# Side-chain replacements in a minibinder for a BMT5-like domain

The starting design is a 63-residue minibinder that meets its target through two helices. The target is a 25S rRNA (uridine-N(3))-methyltransferase BMT5-like domain-containing protein from malvids, possibly just one domain of it.

Target sequence: MLLVGEGDFSFSASLARAFGSATNMIATSLDSRGFLLRNYKKAIANLHELRVRGCIVLHGIDATEIANHSYLGAFKFDRIIYNFPHAGFCSDEPGESQKRRHQLLISLFLKNAKEMIEERGEIHVTHKSNAFFRAWNLEGLAAAVGLRLIREVPFNFTDYPGYRTKYGFGGDKNFNCNPSKTYKFGLFPIMSP

Starting design: MRYELVRPSDLTTDEAMRLVFRLIQRKQDEDDDDDAEELESSADRLRSAYASGSDELVRIRID

Co-folded model of the target and the binder:
Amino acid sequence: MLLVGEGDFSFSASLARAFGSATNMIATSLDSRGFLLRNYKKAIANLHELRVRGCIVLHGIDATEIANHSYLGAFKFDRIIYNFPHAGFCSDEPGESQKRRHQLLISLFLKNAKEMIEERGEIHVTHKSNAFFRAWNLEGLAAAVGLRLIREVPFNFTDYPGYRTKYGFGGDKNFNCNPSKTYKFGLFPIMSP
Amino acid sequence: MRYELVRPSDLTTDEAMRLVFRLIQRKQDEDDDDDAEELESSADRLRSAYASGSDELVRIRID
Repeated sequence: MLLVGEGDFSFSASLARAFGSATNMIATSLDSRGFLLRNYKKAIANLHELRVRGCIVLHGIDATEIANHSYLGAFKFDRIIYNFPHAGFCSDEPGESQKRRHQLLISLFLKNAKEMIEERGEIHVTHKSNAFFRAWNLEGLAAAVGLRLIREVPFNFTDYPGYRTKYGFGGDKNFNCNPSKTYKFGLFPIMSP
Repeated sequence: MRYELVRPSDLTTDEAMRLVFRLIQRKQDEDDDDDAEELESSADRLRSAYASGSDELVRIRID
């Protein structure tokens, strides 16, 4: 599985602890190793744990360009995971221009990831799912690049101990304030009911 | 500096992928430009040989 858009690598680390082994994981961030080492004390511990568990960690990976990456684009993955994609906004209800930049981010990611999944592979996007963010239409963005929504599942931070343990979004108290879902996309629709 | 000989046809797709990405991870950790370049060259050779279905041995830097 390929994880993109990692911040302090706490999600990948929580997943690696749950699996016990991370030899099937490649975890990536846009931020350089040097930036993480300067800015995130917890990133150091998370990166160490990932490497000890056999996870491959790559930096400088742009989630919107992964299909054109000389090494990532050469392989197919069973799962590609992007948790809480961000286009540089911090408000609870961002304005229209921030919405469009965010939708462009997700569209470019989905377009690239589509080229990199196995035939029965899945692309997972975790996103806020309140009424405001449901209007951002992630299913429509995926359909525009030829992906189908397989299912959506609730996302609970308690299922991933250590993932943003402080819930570090500007003093938000916990996951109960911002309901989230993992949206799972694939190349083929689920067989008709 | 150590090298290992690898036959790409003996590798599964997952094994080849992991070996390529471990070389690139080590390149990113490497402070010496010549060593980093050699690690990337090893990754390039392995990726290319695996993609072509080659059964020839590929020399890869392991240290």

From helix 1, the binder's Met17, Val20, Phe21 and Ile24 cover a hydrophobic patch formed by the target's Ile26, Ile56, Leu58, Tyr71, Leu72, Phe75 and Phe77. Further along, the binder's Gln25 and Gln28 hydrogen-bond to the backbone of a target strand. From helix 2, the binder's Ala43, Asp44 and Arg47 gather around target Tyr71.

Every structure and binding outcome here is computed, not measured. Each mutant is made from the incumbent, the best design so far, and compared with it.

## 1. A43Y

The binder's Ala43, in helix 2, rests against target Tyr71. What is the predicted binding consequence of A43Y?

Result: Decline, and a large one. The mutant cannot be placed on the target with confidence, probably because a tyrosine ring overfills the space beside Tyr71. Ala43 stays.

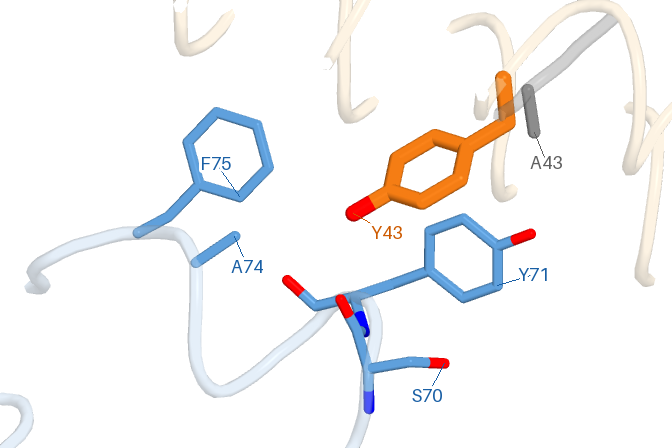
A43Y laid onto the incumbent's pose near target Ser70, Tyr71, Ala74 and Phe75, with the old side chain gray, the new one orange and target residues blue. Dashes in these pictures mark polar contacts in a single prediction; some don't hold up in repeat predictions, and the text doesn't count them.

## 2. V20I and D29E

In helix 1, the binder's Val20 touches target Tyr71 and Phe75, while its Asp29 forms a salt bridge with target Arg51. Is the V20I/D29E mutant predicted to hold the target as well as before?

Result: Yes, and even better. Ile20 meets the same rings with a larger hydrophobic side chain, and the longer Glu29 keeps the salt bridge while reaching target Arg33. Either replacement could explain the gain. Both enter the incumbent.

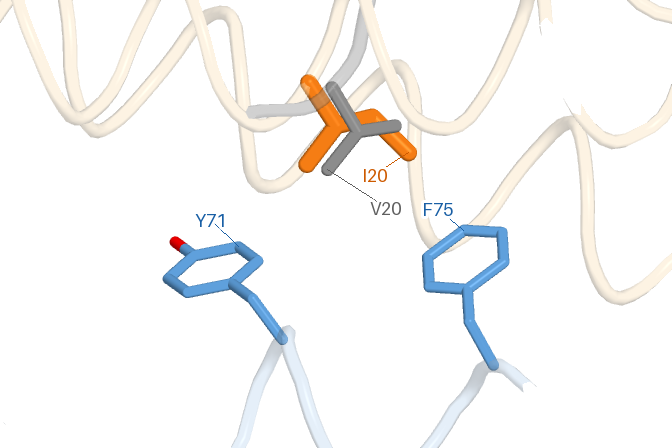
V20I beside target Tyr71 and Phe75.

## 3. R22F and A43F

The binder's Arg22, in helix 1, lies against target Ile56 and hydrogen-bonds to the backbone of target Gly54. Its Ala43 touches target Tyr71. Would the R22F/A43F mutant be expected to lose grip?

Result: Yes, its predicted grip loosens. Phe22 loses the hydrogen bond and only grazes Ile56, while Phe43 still meets Tyr71. Crowding at position 43 would agree with A43Y, but the two effects cannot be separated. Neither replacement is kept.

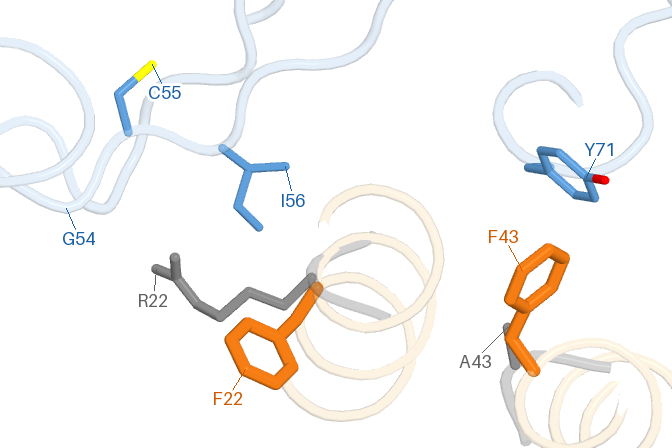
R22F and A43F with target Gly54, Cys55, Ile56 and Tyr71.

## 4. E40L and D44E

In helix 2, the binder's Glu40 brushes target Tyr71, and its Asp44 hydrogen-bonds to that residue. What is the predicted binding consequence of E40L with D44E?

Result: Essentially none. Leu40 makes fuller contact with Tyr71 and Glu44 preserves the hydrogen bond, but the binder's Arg22 loses contact with target Ile56. Gains and losses may cancel. The incumbent stands.

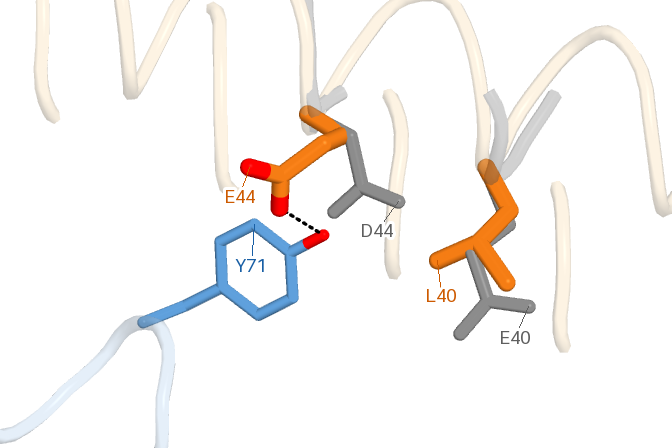
E40L and D44E around target Tyr71.

## 5. M17K

The binder's Met17, in helix 1, nestles against target Ile26, Phe75 and Phe77. Does the M17K mutant hold on as well in the prediction?

Result: Yes, it is predicted to hold on better. Lys17 still lies along Phe75 and adds a hydrogen bond to the backbone of target Lys76. Lysine probably suits this edge of the patch because its hydrocarbon stem can cover a ring while its amino group reaches a polar partner. M17K is carried forward.

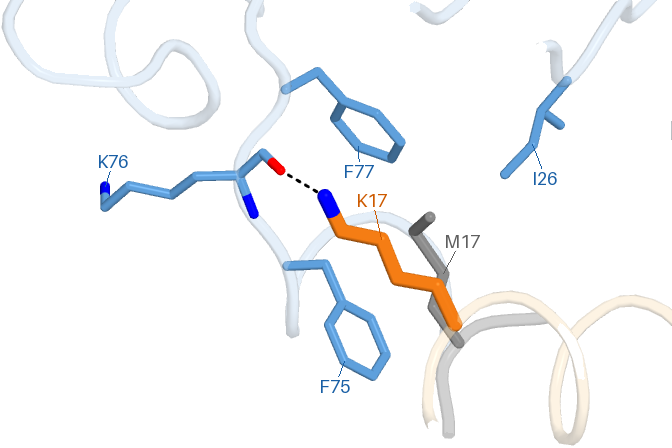
M17K with target Ile26, Phe75, Lys76 and Phe77.

## 6. F21L

The binder's Phe21 sits centrally in the patch, touching target Ile26, Ile56, Leu58, Tyr71, Leu72 and Phe75. Would F21L be expected to weaken the grip?

Result: No, the predicted grip tightens. Leu21 retains Ile26, Ile56, Tyr71 and Leu72 but gives up Leu58 and Phe75. The contacts alone do not explain the gain, though a smaller hydrophobic side chain may let the helix settle more comfortably. F21L joins the incumbent.

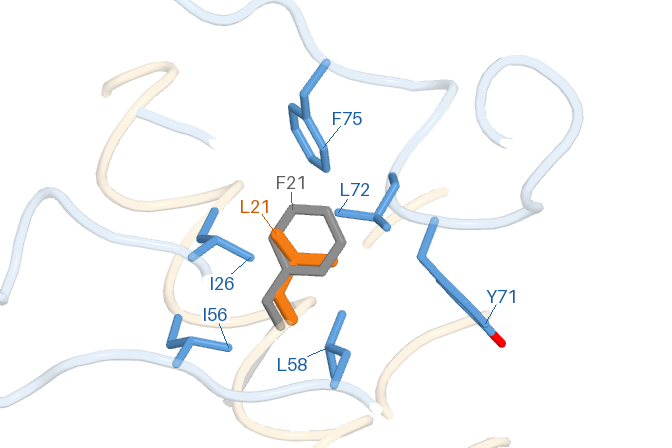
F21L among target Ile26, Ile56, Leu58, Tyr71, Leu72 and Phe75.

## 7. E40Q

The binder's Glu40 makes only glancing contact with target Tyr71. What verdict describes the predicted binding consequence of E40Q?

Result: Decline. Gln40 is just as marginal a contact, and elsewhere the binder's Arg22 loses its hydrogen bond to target Gly54. The local contacts offer no explanation, and charge loss alone is unconvincing because the mutant containing Leu40 holds level. Glu40 stays.

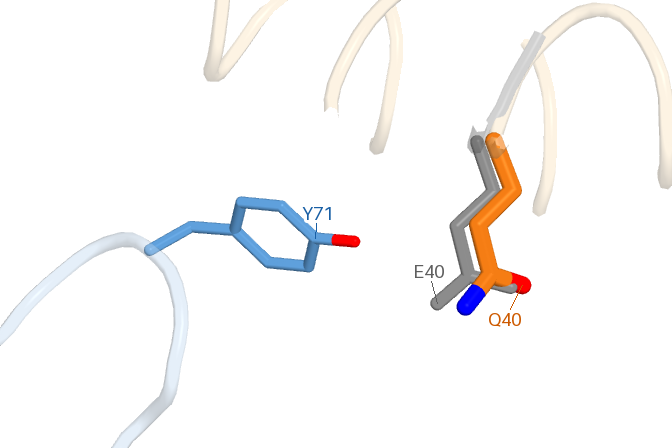
E40Q beside target Tyr71.

## 8. Q25T

The binder's Gln25, in helix 1, lies across target Ile56 and Val57 and hydrogen-bonds to the Val57 backbone. Is the Q25T mutant predicted to hold on as well?

Result: No, far less well. Thr25 keeps a hydrogen bond to Val57 but loses the close fit against both residues. Glutamine's length seems to matter along with its polar tip, so Gln25 remains.

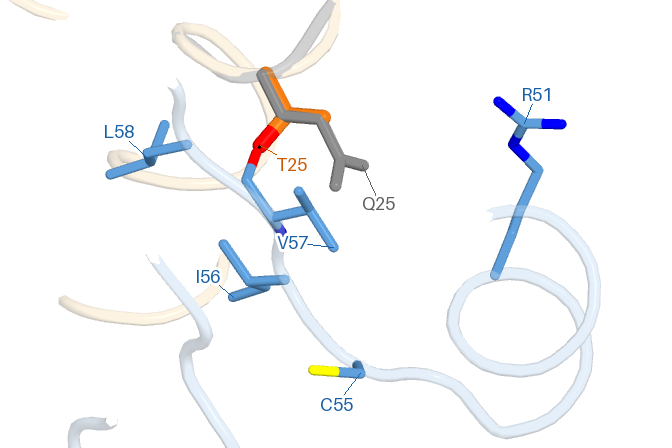
Q25T near target Arg51, Ile56, Val57 and Leu58.

## 9. R18Y and A43G

The binder's Arg18, in helix 1, contacts target Thr23 and Ile56, and its Ala43 contacts target Tyr71. Would the R18Y/A43G mutant be expected to lose grip?

Result: Yes, the predicted grip loosens. Tyr18 keeps Ile56 but loses Thr23, and Gly43 hardly reaches Tyr71. Removing alanine's methyl group may leave a gap and make helix 2 less stable, though either replacement could be responsible. Neither is kept.

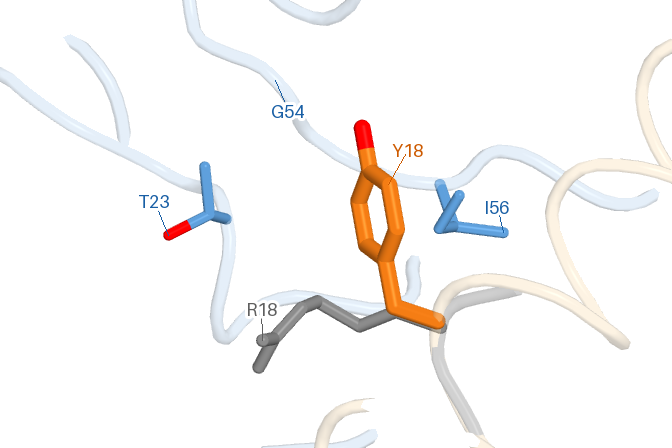
R18Y with target Thr23, Gly54 and Ile56.

## 10. L21I

The binder's Leu21 touches target Ile26, Ile56, Tyr71 and Leu72. What is the predicted binding consequence of L21I?

Result: Little or none. Ile21 trades Tyr71 for target Leu58 and Phe75 while keeping the other contacts. This site appears to accept either shape of medium-sized aliphatic side chain. The incumbent keeps Leu21.

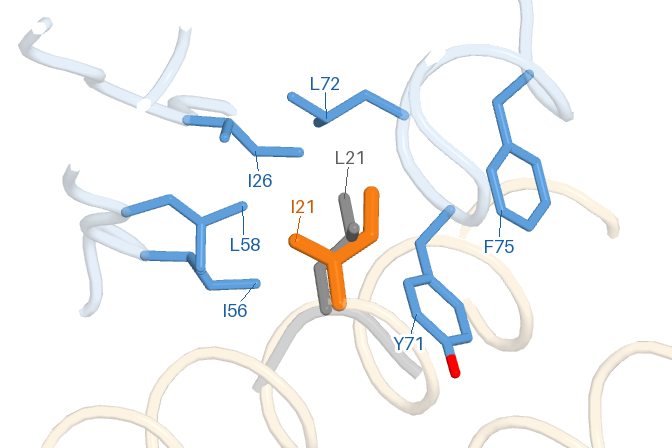
L21I among target Ile26, Ile56, Leu58, Tyr71, Leu72 and Phe75.

## 11. K17I

In the incumbent's current model, the binder's Lys17 touches target Ile26, Phe75 and Phe77 and hydrogen-bonds to the target's Lys76 backbone. Is the K17I mutant predicted to hold on as well?

Result: No, much less well. Ile17 meets only target Ala74 and Phe75, and the binder shifts, with its Ile20, Leu21 and Ala43 each losing a contact. Short, branched isoleucine probably lacks the reach that methionine and lysine share, and its side chain cannot hydrogen-bond. Lys17 stays.

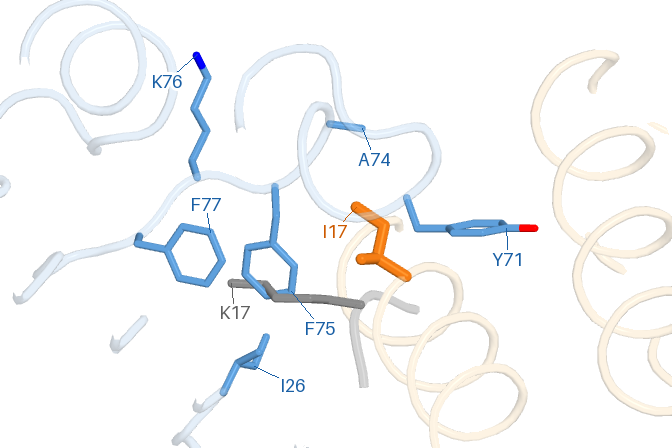
K17I with target Ile26, Ala74, Phe75, Lys76 and Phe77.

## 12. I24W

The binder's Ile24, in helix 1, fits against target Leu58 and Tyr71. Would I24W be expected to loosen the grip?

Result: Yes, the predicted grip loosens greatly. Trp24 touches the same residues, so the contacts do not account for the drop. Its large, rigid ring may simply fit poorly between them. Ile24 is retained.

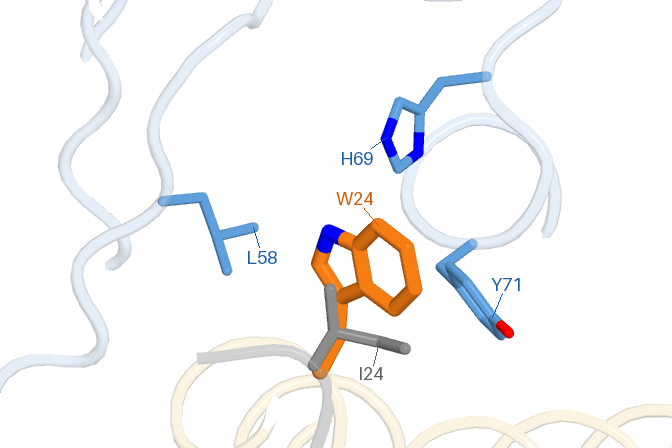
I24W near target Leu58, His69 and Tyr71.

## 13. A16Y and Q25S

In helix 1, the binder's Ala16 grazes target Phe75, while its Gln25 covers target Ile56 and Val57 and bonds to the latter's backbone. What is the predicted binding consequence of A16Y with Q25S?

Result: Decline, a steep one. Tyr16 only skims target Tyr71, and Ser25 keeps the hydrogen bond but loses the packing. The binder shifts, and its Lys17 loses the bond to target Lys76. The short side chain at position 25 echoes Q25T, although Tyr16 may contribute. Neither is kept.

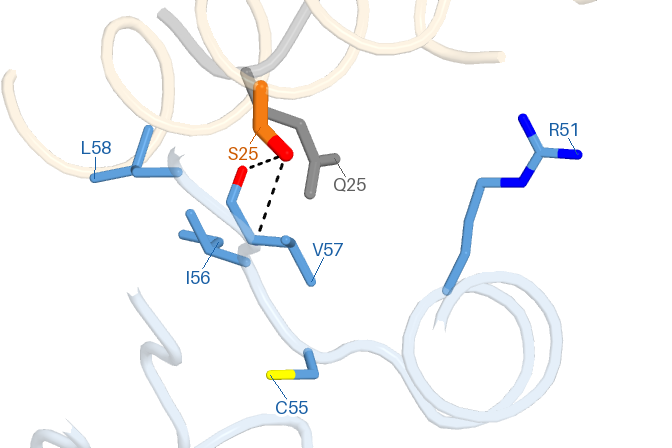
Q25S near target Arg51, Ile56, Val57 and Leu58.

## 14. I20V and I24R

The binder's Ile20 touches target Tyr71 and Phe75, and its Ile24 touches target Leu58 and Tyr71. Is the I20V/I24R mutant predicted to hold on as well?

Result: No, far less well, and no reliable bound arrangement emerges. Valine is accommodated at position 20 in the starting design, so the likelier cause is Arg24, which brings bulk and charge to a hydrophobic site. This pairing cannot prove that. Both isoleucines stay.

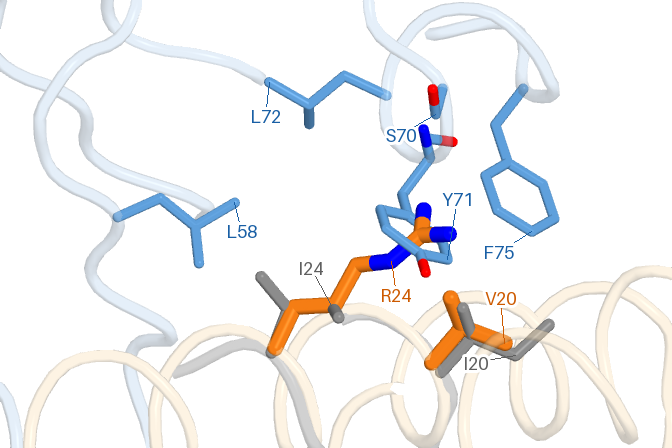
I20V and I24R laid onto the incumbent's pose near target Leu58, Tyr71, Leu72 and Phe75.

## 15. L21P

The binder's Leu21 reaches from within helix 1 to target Ile26, Ile56, Tyr71 and Leu72. Would the L21P mutant be expected to lose grip?

Result: Yes, the predicted loss is severe, and the modelling finds no trustworthy placement. Proline lacks the backbone hydrogen that helical bonding needs, so it probably distorts the main binding helix while underfilling the site. Leu21 remains.

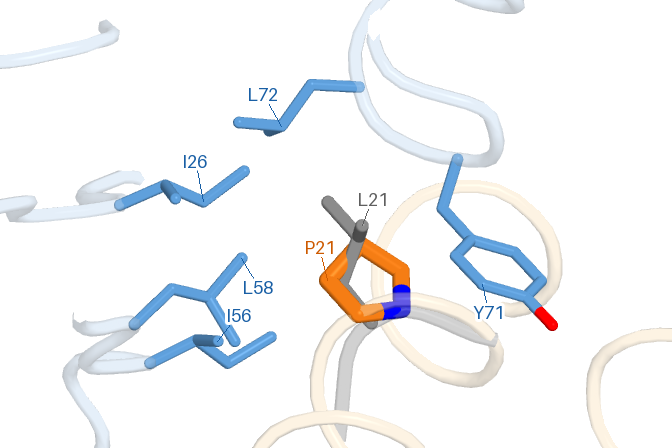
L21P laid onto the incumbent's pose among target Ile26, Ile56, Leu58, Tyr71 and Leu72.

## 16. Q28N

The binder's Gln28, in helix 1, rests against target His59 and hydrogen-bonds to its backbone. What is the predicted binding consequence of Q28N?

Result: Decline, and a sharp one. Asn28 loses the hydrogen bond and scarcely meets His59. It carries the same amide on a chain one carbon shorter, apparently too short to span the gap. Gln28 stays.

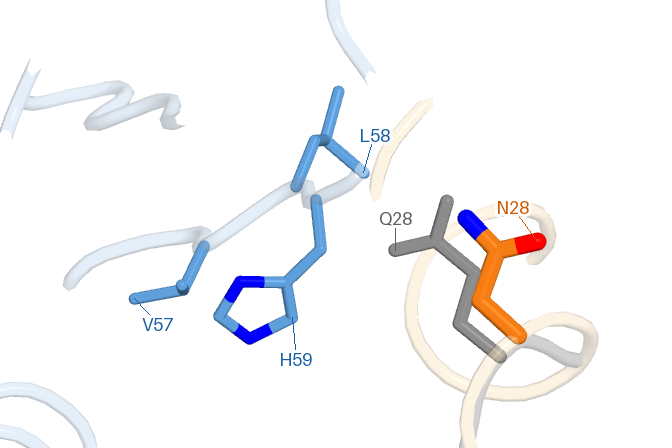
Q28N beside target Val57, Leu58 and His59.

## 17. R22G and L39Y

The binder's Arg22 contacts target Ile56 and bonds to the target's Gly54 backbone. Its Leu39, in helix 2, has no consistent target contact. Is the R22G/L39Y mutant predicted to hold on as well?

Result: Yes, and even better. Gly22 loses the bond and only brushes Ile56, Tyr39 finds no lasting partner on the target, and the binder's Leu21 gains contact with target Phe75. The replacements' own contacts do not explain the gain; either might subtly reseat the helices. Both are carried forward.

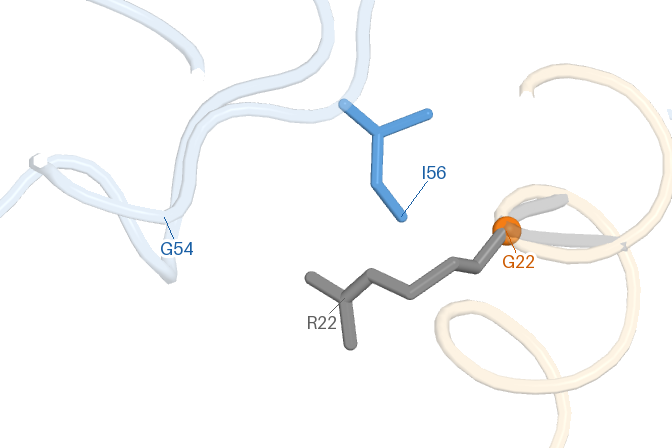
R22G beside target Gly54 and Ile56.

## The best design

This last incumbent is the best overall. It carries M17K, V20I, F21L, R22G, D29E and L39Y, has a confidently modelled interface, and is predicted to bind far better than the starting design.

Final design: MRYELVRPSDLTTDEAKRLILGLIQRKQEEDDDDDAEEYESSADRLRSAYASGSDELVRIRID

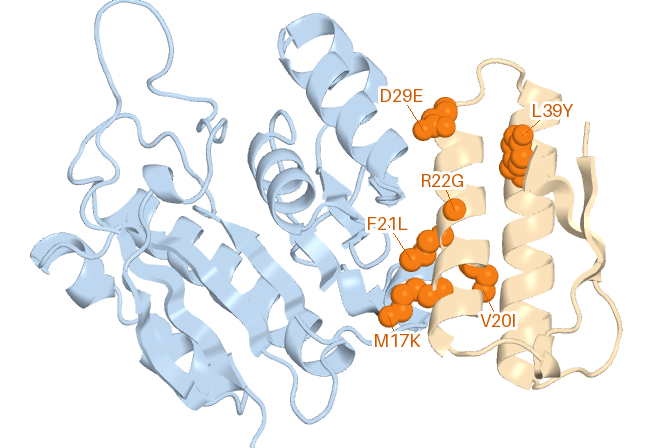
The whole final complex, with the target pale blue, the binder pale orange and side chains that differ from the start as orange spheres.

## What this target wants from a binder

The predictions favor a helix that lays medium-sized aliphatic side chains on the target's hydrophobic patch. On the binder, that means leucine or isoleucine at position 21, isoleucine at 24 against target Leu58 and Tyr71, and probably isoleucine at 20 against target Tyr71 and Phe75.

Around that core, they favor long side chains with polar tips. The binder's Lys17, Gln25 and Gln28 each rest on the target while bonding to its backbone, at Lys76, Val57 and His59 respectively. The binder's Arg18 near target Thr23, Glu29 near target Arg51 and Arg47 near target Ser70 add polar contacts, though none is tested alone. In helix 2, alanine at 43 appears to suit the space beside target Tyr71.

The predictions disfavor proline at binder position 21, isoleucine at 17, shorter side chains at 25 and 28, glutamine at 40, bulky rings at 24 and 43, and probably arginine at 24.